# Redesigning a minibinder against a cAMP-binding protein

The target is a cAMP-binding protein from Lutibaculum baratangense.

Target sequence: MELERGRQLFGDGDGMAHAYFPHDCVVSLVSVMHDGRSVEMNGIGREGFIDPALALRAVQPLGRYLVQLPGTAWRIEVERLNETMAISPALRAHLMCYTEVFLRQSLQLVACSALHPVEARICRWILTTRDRLARPECPVTQDVIGEVLGVQRSTVSLAVRNLQAAGLIGTRRGAIEILEPDGLFDSACECYSIIRRHFEERLPGTYG

Starting binder sequence: GDEEDLEEAIEAVRALIEIIIKLLELLDEDDDDDEEFKEEMKRELYRILRMAIQILKNLKKVVKRRRAQ

In silico complex, binder last:
Amino acid sequence: MELERGRQLFGDGDGMAHAYFPHDCVVSLVSVMHDGRSVEMNGIGREGFIDPALALRAVQPLGRYLVQLPGTAWRIEVERLNETMAISPALRAHLMCYTEVFLRQSLQLVACSALHPVEARICRWILTTRDRLARPECPVTQDVIGEVLGVQRSTVSLAVRNLQAAGLIGTRRGAIEILEPDGLFDSACECYSIIRRHFEERLPGTYG
Amino acid sequence: GDEEDLEEAIEAVRALIEIIIKLLELLDEDDDDDEEFKEEMKRELYRILRMAIQILKNLKKVVKRRRAQ
Repeated sequence: MELERGRQLFGDGDGMAHAYFPHDCVVSLVSVMHDGRSVEMNGIGREGFIDPALALRAVQPLGRYLVQLPGTAWRIEVERLNETMAISPALRAHLMCYTEVFLRQSLQLVACSALHPVEARICRWILTTRDRLARPECPVTQDVIGEVLGVQRSTVSLAVRNLQAAGLIGTRRGAIEILEPDGLFDSACECYSIIRRHFEERLPGTYG
Repeated sequence: GDEEDLEEAIEAVRALIEIIIKLLELLDEDDDDDEEFKEEMKRELYRILRMAIQILKNLKKVVKRRRAQ
């Protein structure tokens, strides 16, 4: 099915009737603070599914899920997913491994946001998005990058200009393209490598 | 700013701790699972929970040091 940017798949307190497996969209898990502001915890693309708690047959979502990058996803009724997991222990084990890796990644991203420079975080995000979309072009605006990273648009714009001047990325309306992947990797914070290694150890071949 | 970023990180870690605790509860309530698999996942979830608690403590120390200066 098609998922548009900003669509809420689950809100706090909702029942979950469906699970979603992204094909070429990216969905964000957000937590709503007591003052009403949202904190983005992590993203989920083709490597995972929404909600990871469904691997443990949760009835309610772990938090609010919002479509960050539009695209398509497979939708399955939770009852059918539960039946499939019951007859395939291998499937359930895989989904639980993803849930573990998702939580580790979420913690790493929180540490990254507190400790690493914005330009390095942008490099990490672009590389992660490439892995999720399986292509070198990220169909995103600088406003979206600012929203995802919790950074002002002017700070994003300066970082993007620096990366362009270094020849690492190209930009055009609504998109960022990776021109020098190794250079972008060298400019990313260590969190990209740490997260990628966790995936390779627990879910070999996730990104091919 | 920078202090606002740290406060947001603290709230994010708290939310993750709540999520991990909820998953541990769901794992204990699941009566159709292989006990060996459940014990392995419980160990990993507790390890992740300990990491989250330590990150939370460290972030709170950073905020306190900045407020004392």

All structures and effects on binding described here are computed estimates, plausible but never measured.

## Trial 1: E11T

E11, on the binder's first helix, rests against the target's M33. When E11T is modeled, the complex is about as stable as before, and the starting design remains the running best. The shorter threonine only grazes M33, which suggests that the glutamate's contact contributes little.

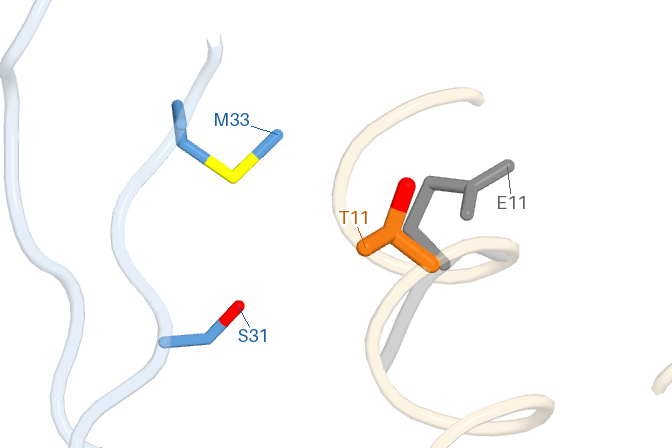
E11T beside target S31 and M33, with the old side chain in gray, the new one in orange and target residues in blue. In every panel, a dashed line is a polar contact in that particular model; the description keeps to bonds found in a majority of the models.

## Trial 2: A52V

A52, on the binder's second helix, sits against target L107. The A52V mutant is predicted to bind far less avidly than the running best and is discarded. It has no reliable placement on the target, so its contacts are unknown. A likely explanation is that alanine fits a space too tight for valine's two extra methyl groups.

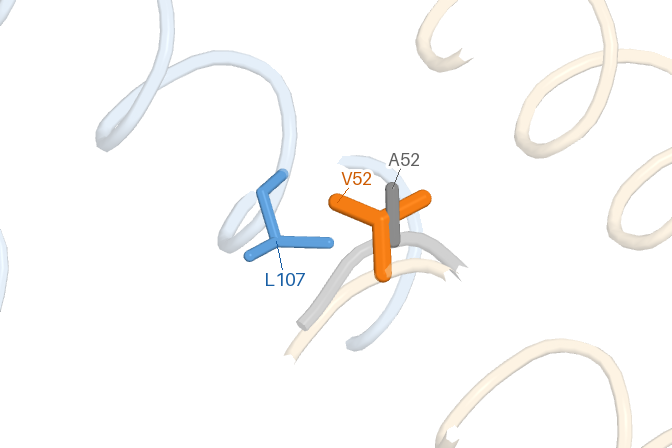
A52V and target L107.

## Trial 3: I19V+L27F

On the first helix, I19 leans on target L62, while L27 only brushes target L56. The predicted verdict on I19V+L27F is reduced binding, so neither replacement stays. No dependable bound structure emerges. Valine may leave a gap beside L62, or phenylalanine may be awkward at position 27, but the pairing hides which matters.

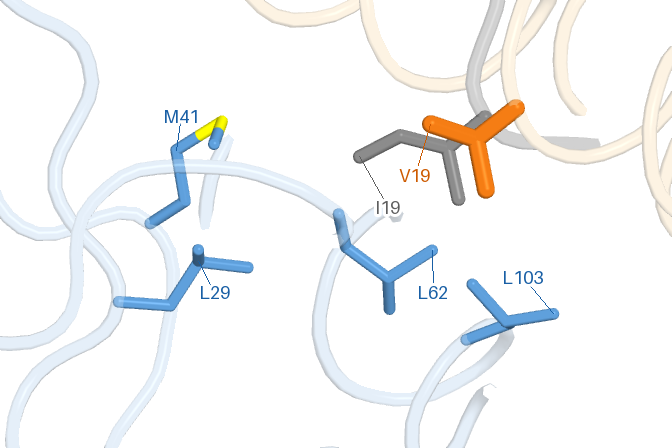
I19V with target L29, M41, L62 and L103.

## Trial 4: L27Y+M51Y

Binder L27 and M51 make only glancing contact with target L56 and L107, respectively. Variant L27Y+M51Y behaves in the prediction as a compromised binder and is set aside. Its position on the target is uncertain. Either tyrosine could be hard to accommodate, since each brings a rigid ring and a polar hydroxyl toward a nonpolar leucine.

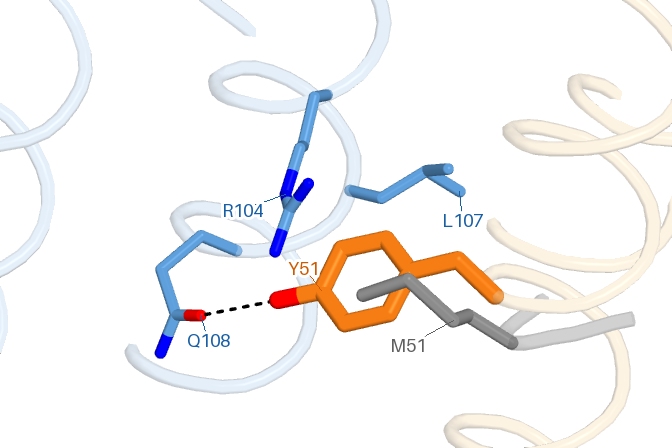
M51Y with target R104, L107 and Q108.

## Trial 5: E11Q+L23Q

Binder E11 touches target M33, and binder L23 nestles among target A53, L56 and L62. Computationally, the binder carrying E11Q+L23Q binds very unfavorably compared with the running best, which stays in place. No trustworthy arrangement of the complex is found. Because position 11 tolerates threonine, suspicion falls on L23Q, which would put a polar amide into a hydrophobic patch, although it is not tested alone.

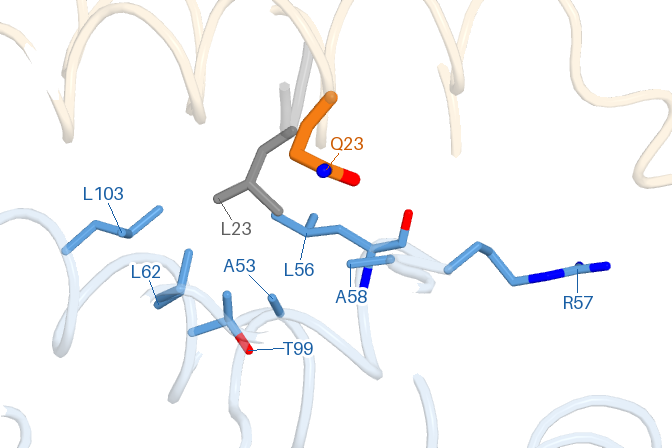
L23Q among target residues including A53, L56, L62 and L103.

## Trial 6: R47D+L59A

On the second helix, R47 lies near the similarly charged target R104, and L59 just reaches target A114. When R47D+L59A is modeled, the stability of the complex is essentially unaffected, and the pair is not kept.

D47 forms a salt bridge with R104, A59 has no lasting contact, and binder M41 now meets target E100. Turning repulsion into attraction may be worth little if water screens these charges, or a gain may be offset by shortening L59.

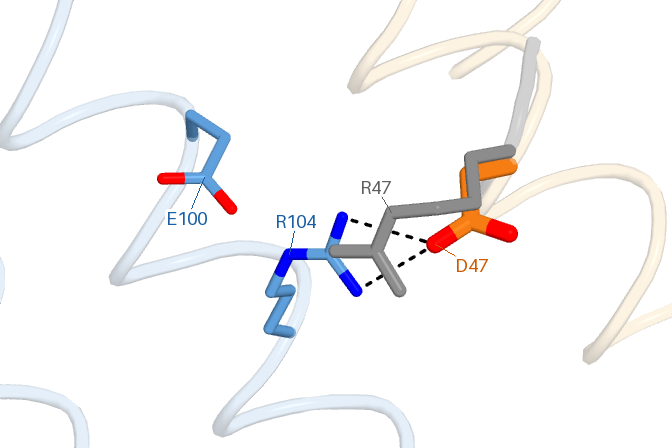
R47D with target E100 and R104.

## Trial 7: E11R+E40R

Two binder charges are reversed, at E11 beside target M33 and at E40, which has no consistent partner on the target. The E11R+E40R mutant is expected to bind much as the running best does and is not adopted. R11 only skims M33, and R40 also lacks a steady partner, so charge seems to matter little at either position.

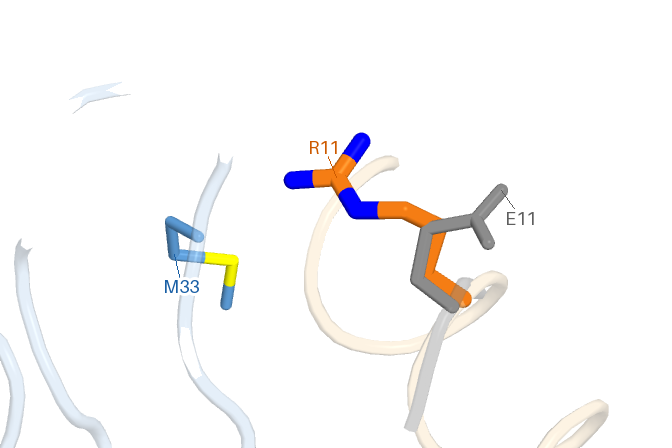
E11R and target M33.

## Trial 8: E11H

Histidine now takes the place of the binder glutamate lying against target M33. The computed verdict on E11H is improved binding, and this design becomes the running best.

H11 keeps the M33 contact, reaches target V39 and forms a hydrogen bond with target S31. Nearby, binder E7 gains a salt bridge to target R37. The imidazole probably suits this mixed surface because it offers both a flat face for packing and nitrogens for hydrogen bonding, in a geometry that threonine and arginine do not match.

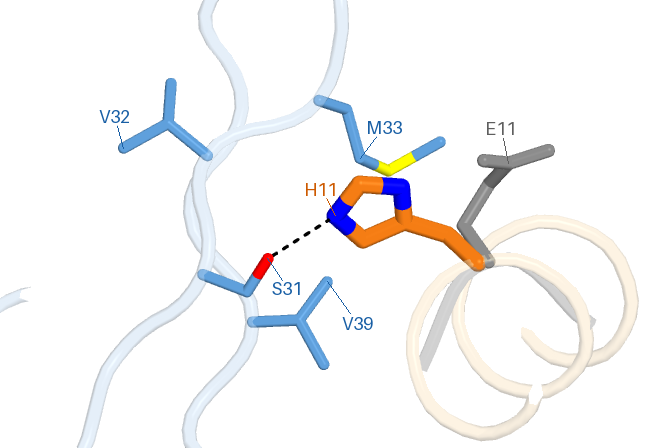
E11H with target S31, V32, M33 and V39.

## Trial 9: L6W

L6, near the start of the first helix, makes marginal contact with target A114. Variant L6W behaves as a weaker binder in the prediction and is dropped. Despite its size, tryptophan touches A114 just as lightly, and the contacts do not explain the loss.

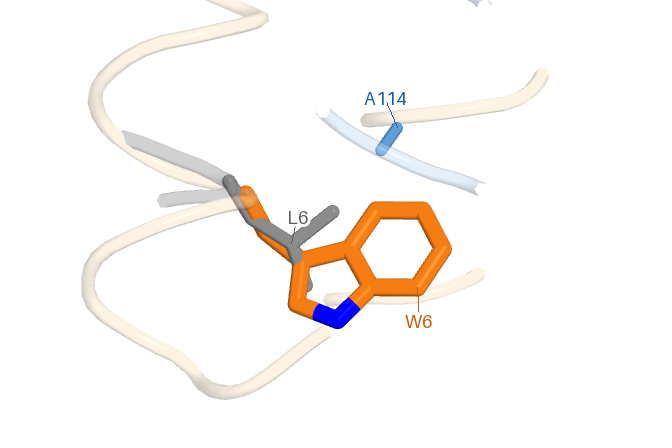
L6W and target A114.

## Trial 10: I19W+I20F

Binder I19 rests on target L62, and its neighbor I20 grazes target L103. Computationally, the binder carrying I19W+I20F binds less well than the running best, so both isoleucines stay.

W19 spreads across target L29, M41, L62 and L103 and hydrogen-bonds to the L62 backbone, while F20 settles against L103. However, binder A15 loses its contact with target M41. The rings may wedge the helix away from its seat, which would explain why added contacts bring no benefit.

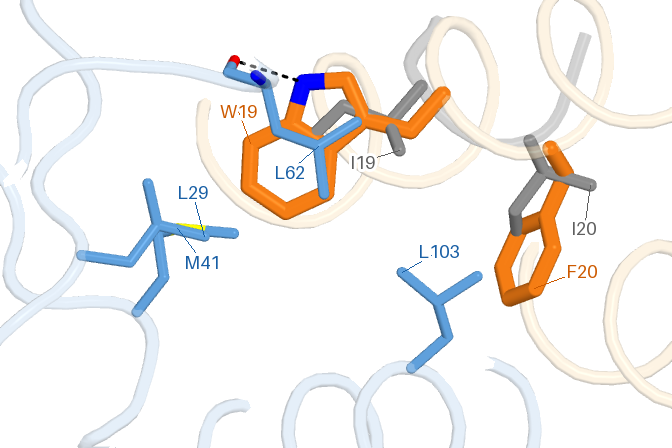
I19W+I20F with target L29, M41, L62 and L103.

## Trial 11: E4L+L59R

In the running best, E4 only brushes target R37, and L59 does the same to target A114. When E4L+L59R is modeled, the complex is strongly destabilized, and the pair is rejected. The binder cannot be placed with confidence. Removing an acid near R37 or adding a charge near A114 could be responsible, but such faint original contacts hardly account for so large a change.

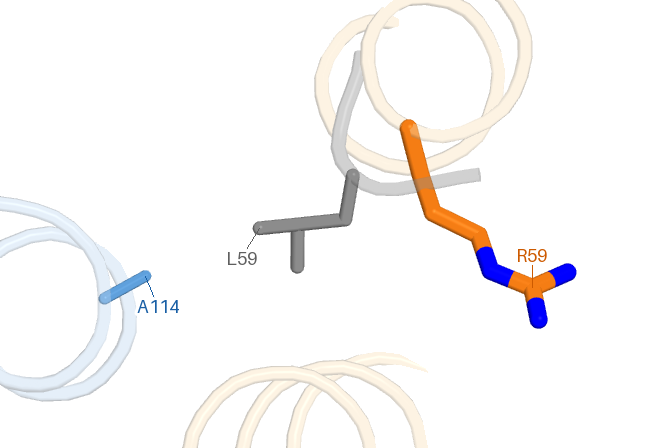
L59R and target A114.

## Trial 12: L23F

Binder L23 currently lies against target A53 and L56. The L23F mutant is predicted to bind less avidly than the running best, so leucine is retained.

F23 keeps both partners and adds target L62, T99 and L103, while binder E40 gains a salt bridge to target R202. These contacts alone do not explain the decline. Together with the glutamine variant, the result suggests a site that prefers leucine's size and shape as well as its nonpolar character.

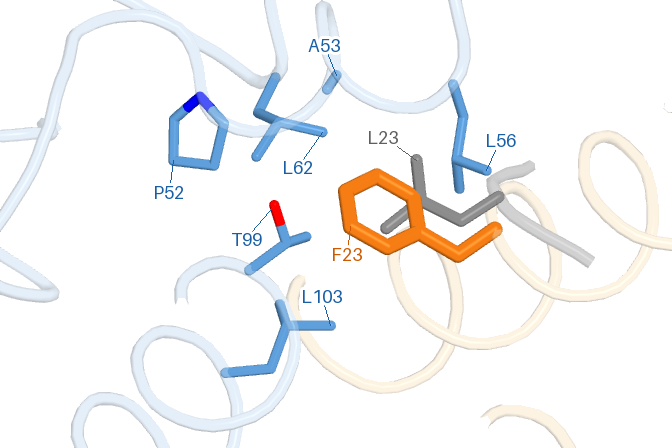
L23F with target P52, A53, L56, L62, T99 and L103.

## Trial 13: E8Q+L59I

Binder E8 lies across target M33 and V39 and forms a salt bridge with target R37, whereas L59 scarcely meets target A114. The predicted verdict on E8Q+L59I is reduced binding, and the running best stands.

Q8 retains only M33. I59 remains at the edge of contact with A114, and binder I48 picks up target L107. Loss of the salt bridge and the V39 contact is the likeliest cause, though L59I may contribute.

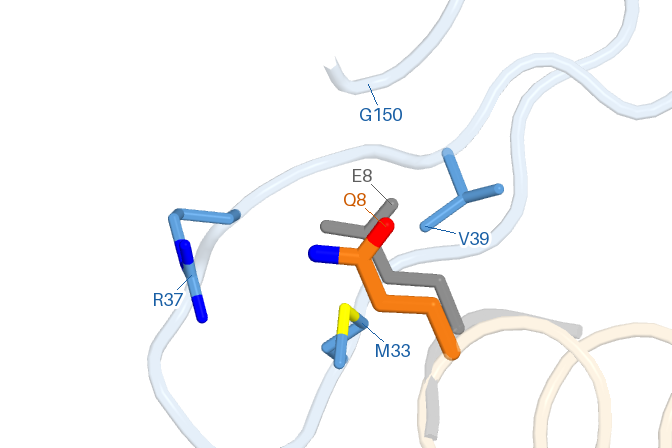
E8Q with target M33, R37, V39 and G150.

## Trial 14: H11F+L27F

Binder H11 hydrogen-bonds to target S31 and covers M33 and V39, while binder L27 lightly touches target L56 and M96. Variant H11F+L27F behaves as a compromised binder when modeled and is not carried forward.

F11 contacts target S31, V32, M33 and V39 but cannot make the hydrogen bond. F27 sits more firmly on L56 and M96, binder L23 regains target L62, and binder A15 loses target M41. The missing hydrogen bond is a plausible cause, but L27F also appears in the unfavorable pair of trial 3 and may share the blame.

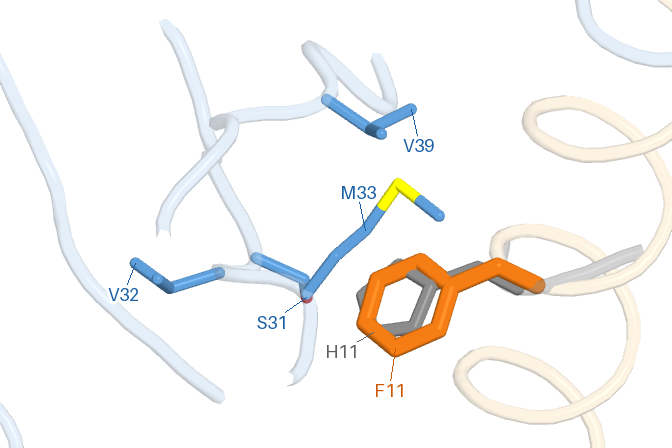
H11F with target S31, V32, M33 and V39.

## Trial 15: K22R+D34N

K22, on the first helix, barely reaches the target loop residues Q60 and P61. D34, in the loop between the binder's helices, has no persistent target contact. Computationally, the binder carrying K22R+D34N binds far more favorably than the running best and takes its place.

R22 hydrogen-bonds to the backbone of both Q60 and P61, while N34 still has no steady partner. Arginine's guanidinium group offers several donors and is well suited to exposed loop carbonyls. That makes K22R the more likely source of the gain, but an indirect effect of D34N cannot be excluded.

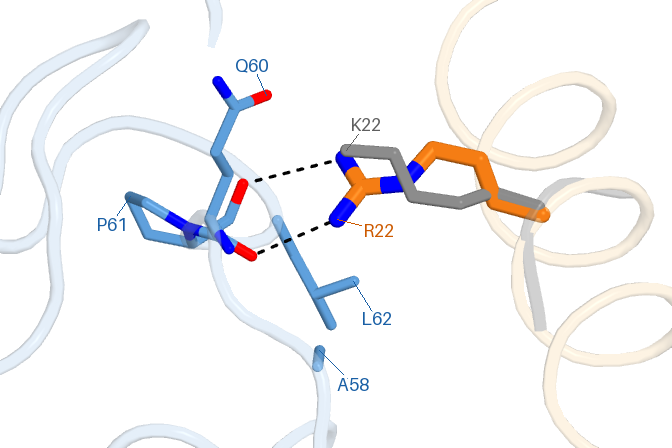
K22R with target A58, Q60, P61 and L62.

## Trial 16: F37Y+I55L

On the second helix, F37 lies against target A93 and M96, and I55 against target L107. When F37Y+I55L is modeled, the complex is stabilized, and both replacements join the running best.

Y37 keeps only A93, L55 shifts to target A111, and binder A52 loses its contact with L107. The contacts offer no clear reason for the gain. Leucine favors helices more than isoleucine does, and tyrosine may suit a partly exposed site, but neither replacement is tested alone.

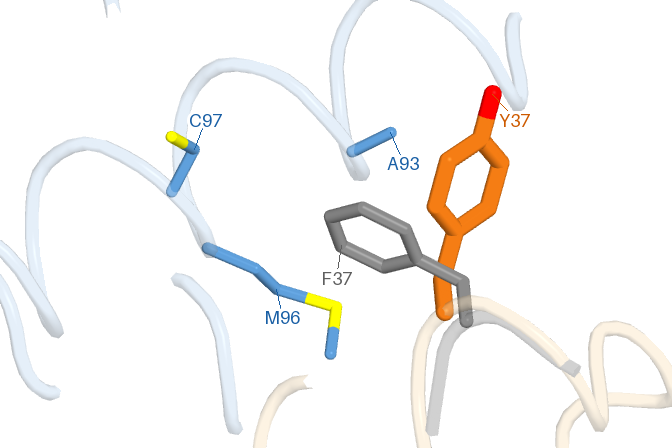
F37Y with target A93, M96 and C97.

## Trial 17: I19M+E44L

Binder I19 contacts target L62, and binder E44 presses against target E100 despite their shared negative charge. The I19M+E44L mutant is expected to bind less avidly than the running best and is discarded.

M19 reaches target L29 as well as L62, and L44 touches E100 without the repulsion. Binder L23, L27 and I48 gain contacts with target L62, L56 and E100, respectively. Binder M41 loses target L56, and binder R47 is no longer close to target R104. Most of this looks helpful, so the reason is unclear. Every variant replacing I19 fares worse, hinting that isoleucine's shape matters, though each carries a second replacement.

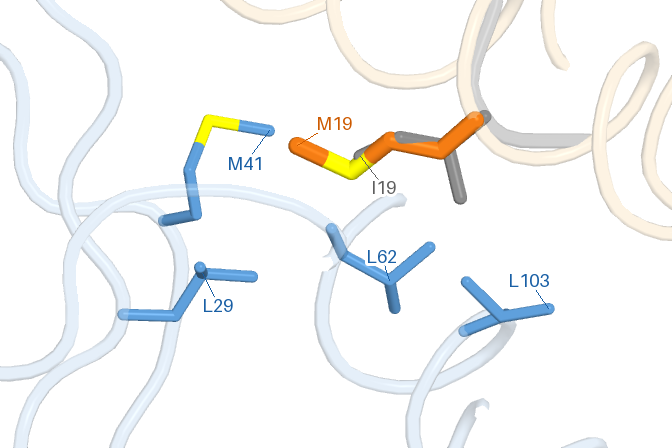
I19M with target L29, M41, L62 and L103.

## The final design and what the target wants

The best design overall comes from trial 16 and carries E11H+K22R+D34N+F37Y+I55L. It is predicted to bind far better than the starting design, with a confidently modeled interface.

Final sequence: GDEEDLEEAIHAVRALIEIIIRLLELLDEDDDDNEEYKEEMKRELYRILRMAIQLLKNLKKVVKRRRAQ

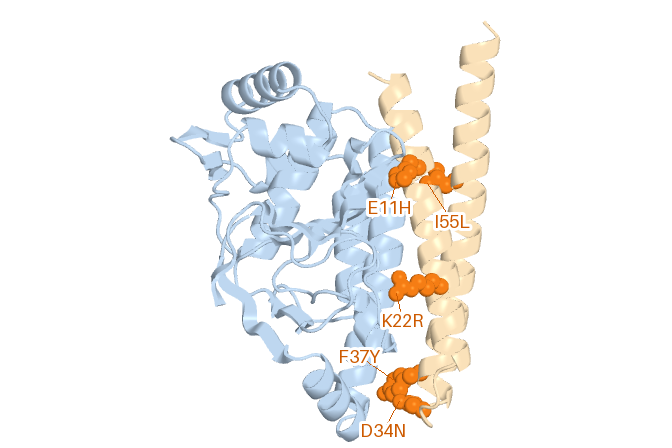
The final complex, with the target in pale blue, the binder in pale orange and side chains that differ from the start as orange spheres.

The predictions favor a largely aliphatic center. On the binder's first helix, A12, V13, A15 and L16 cover target M41, S106, L107 and V110, while I19, L23 and L26 cover target A53, L56, A58, L62 and L103. On the second helix, Y37, M41, I48, M51 and L55 follow the target's helical surface from A93 to A111. Many of these positions are never varied, but the trials support isoleucine at 19, leucine at 23, alanine at 52, and Y37 together with L55.

Around that center, the predictions favor polar side chains with specific partners: glutamate at 8 for target R37, histidine at 11 for target S31, and arginine at 22, introduced alongside N34, for the backbone of target Q60 and P61.

They disfavor extra bulk at binder positions 6, 23 and 52 and, on the weaker evidence of paired replacements, a polar residue at 23 or aromatic rings at 19, 20, 27 and 51. Variants that relieve like-charge pairs at 44 or 47 bring no predicted gain. Close fit and well-placed hydrogen bonds appear to matter more to this target than added contact alone.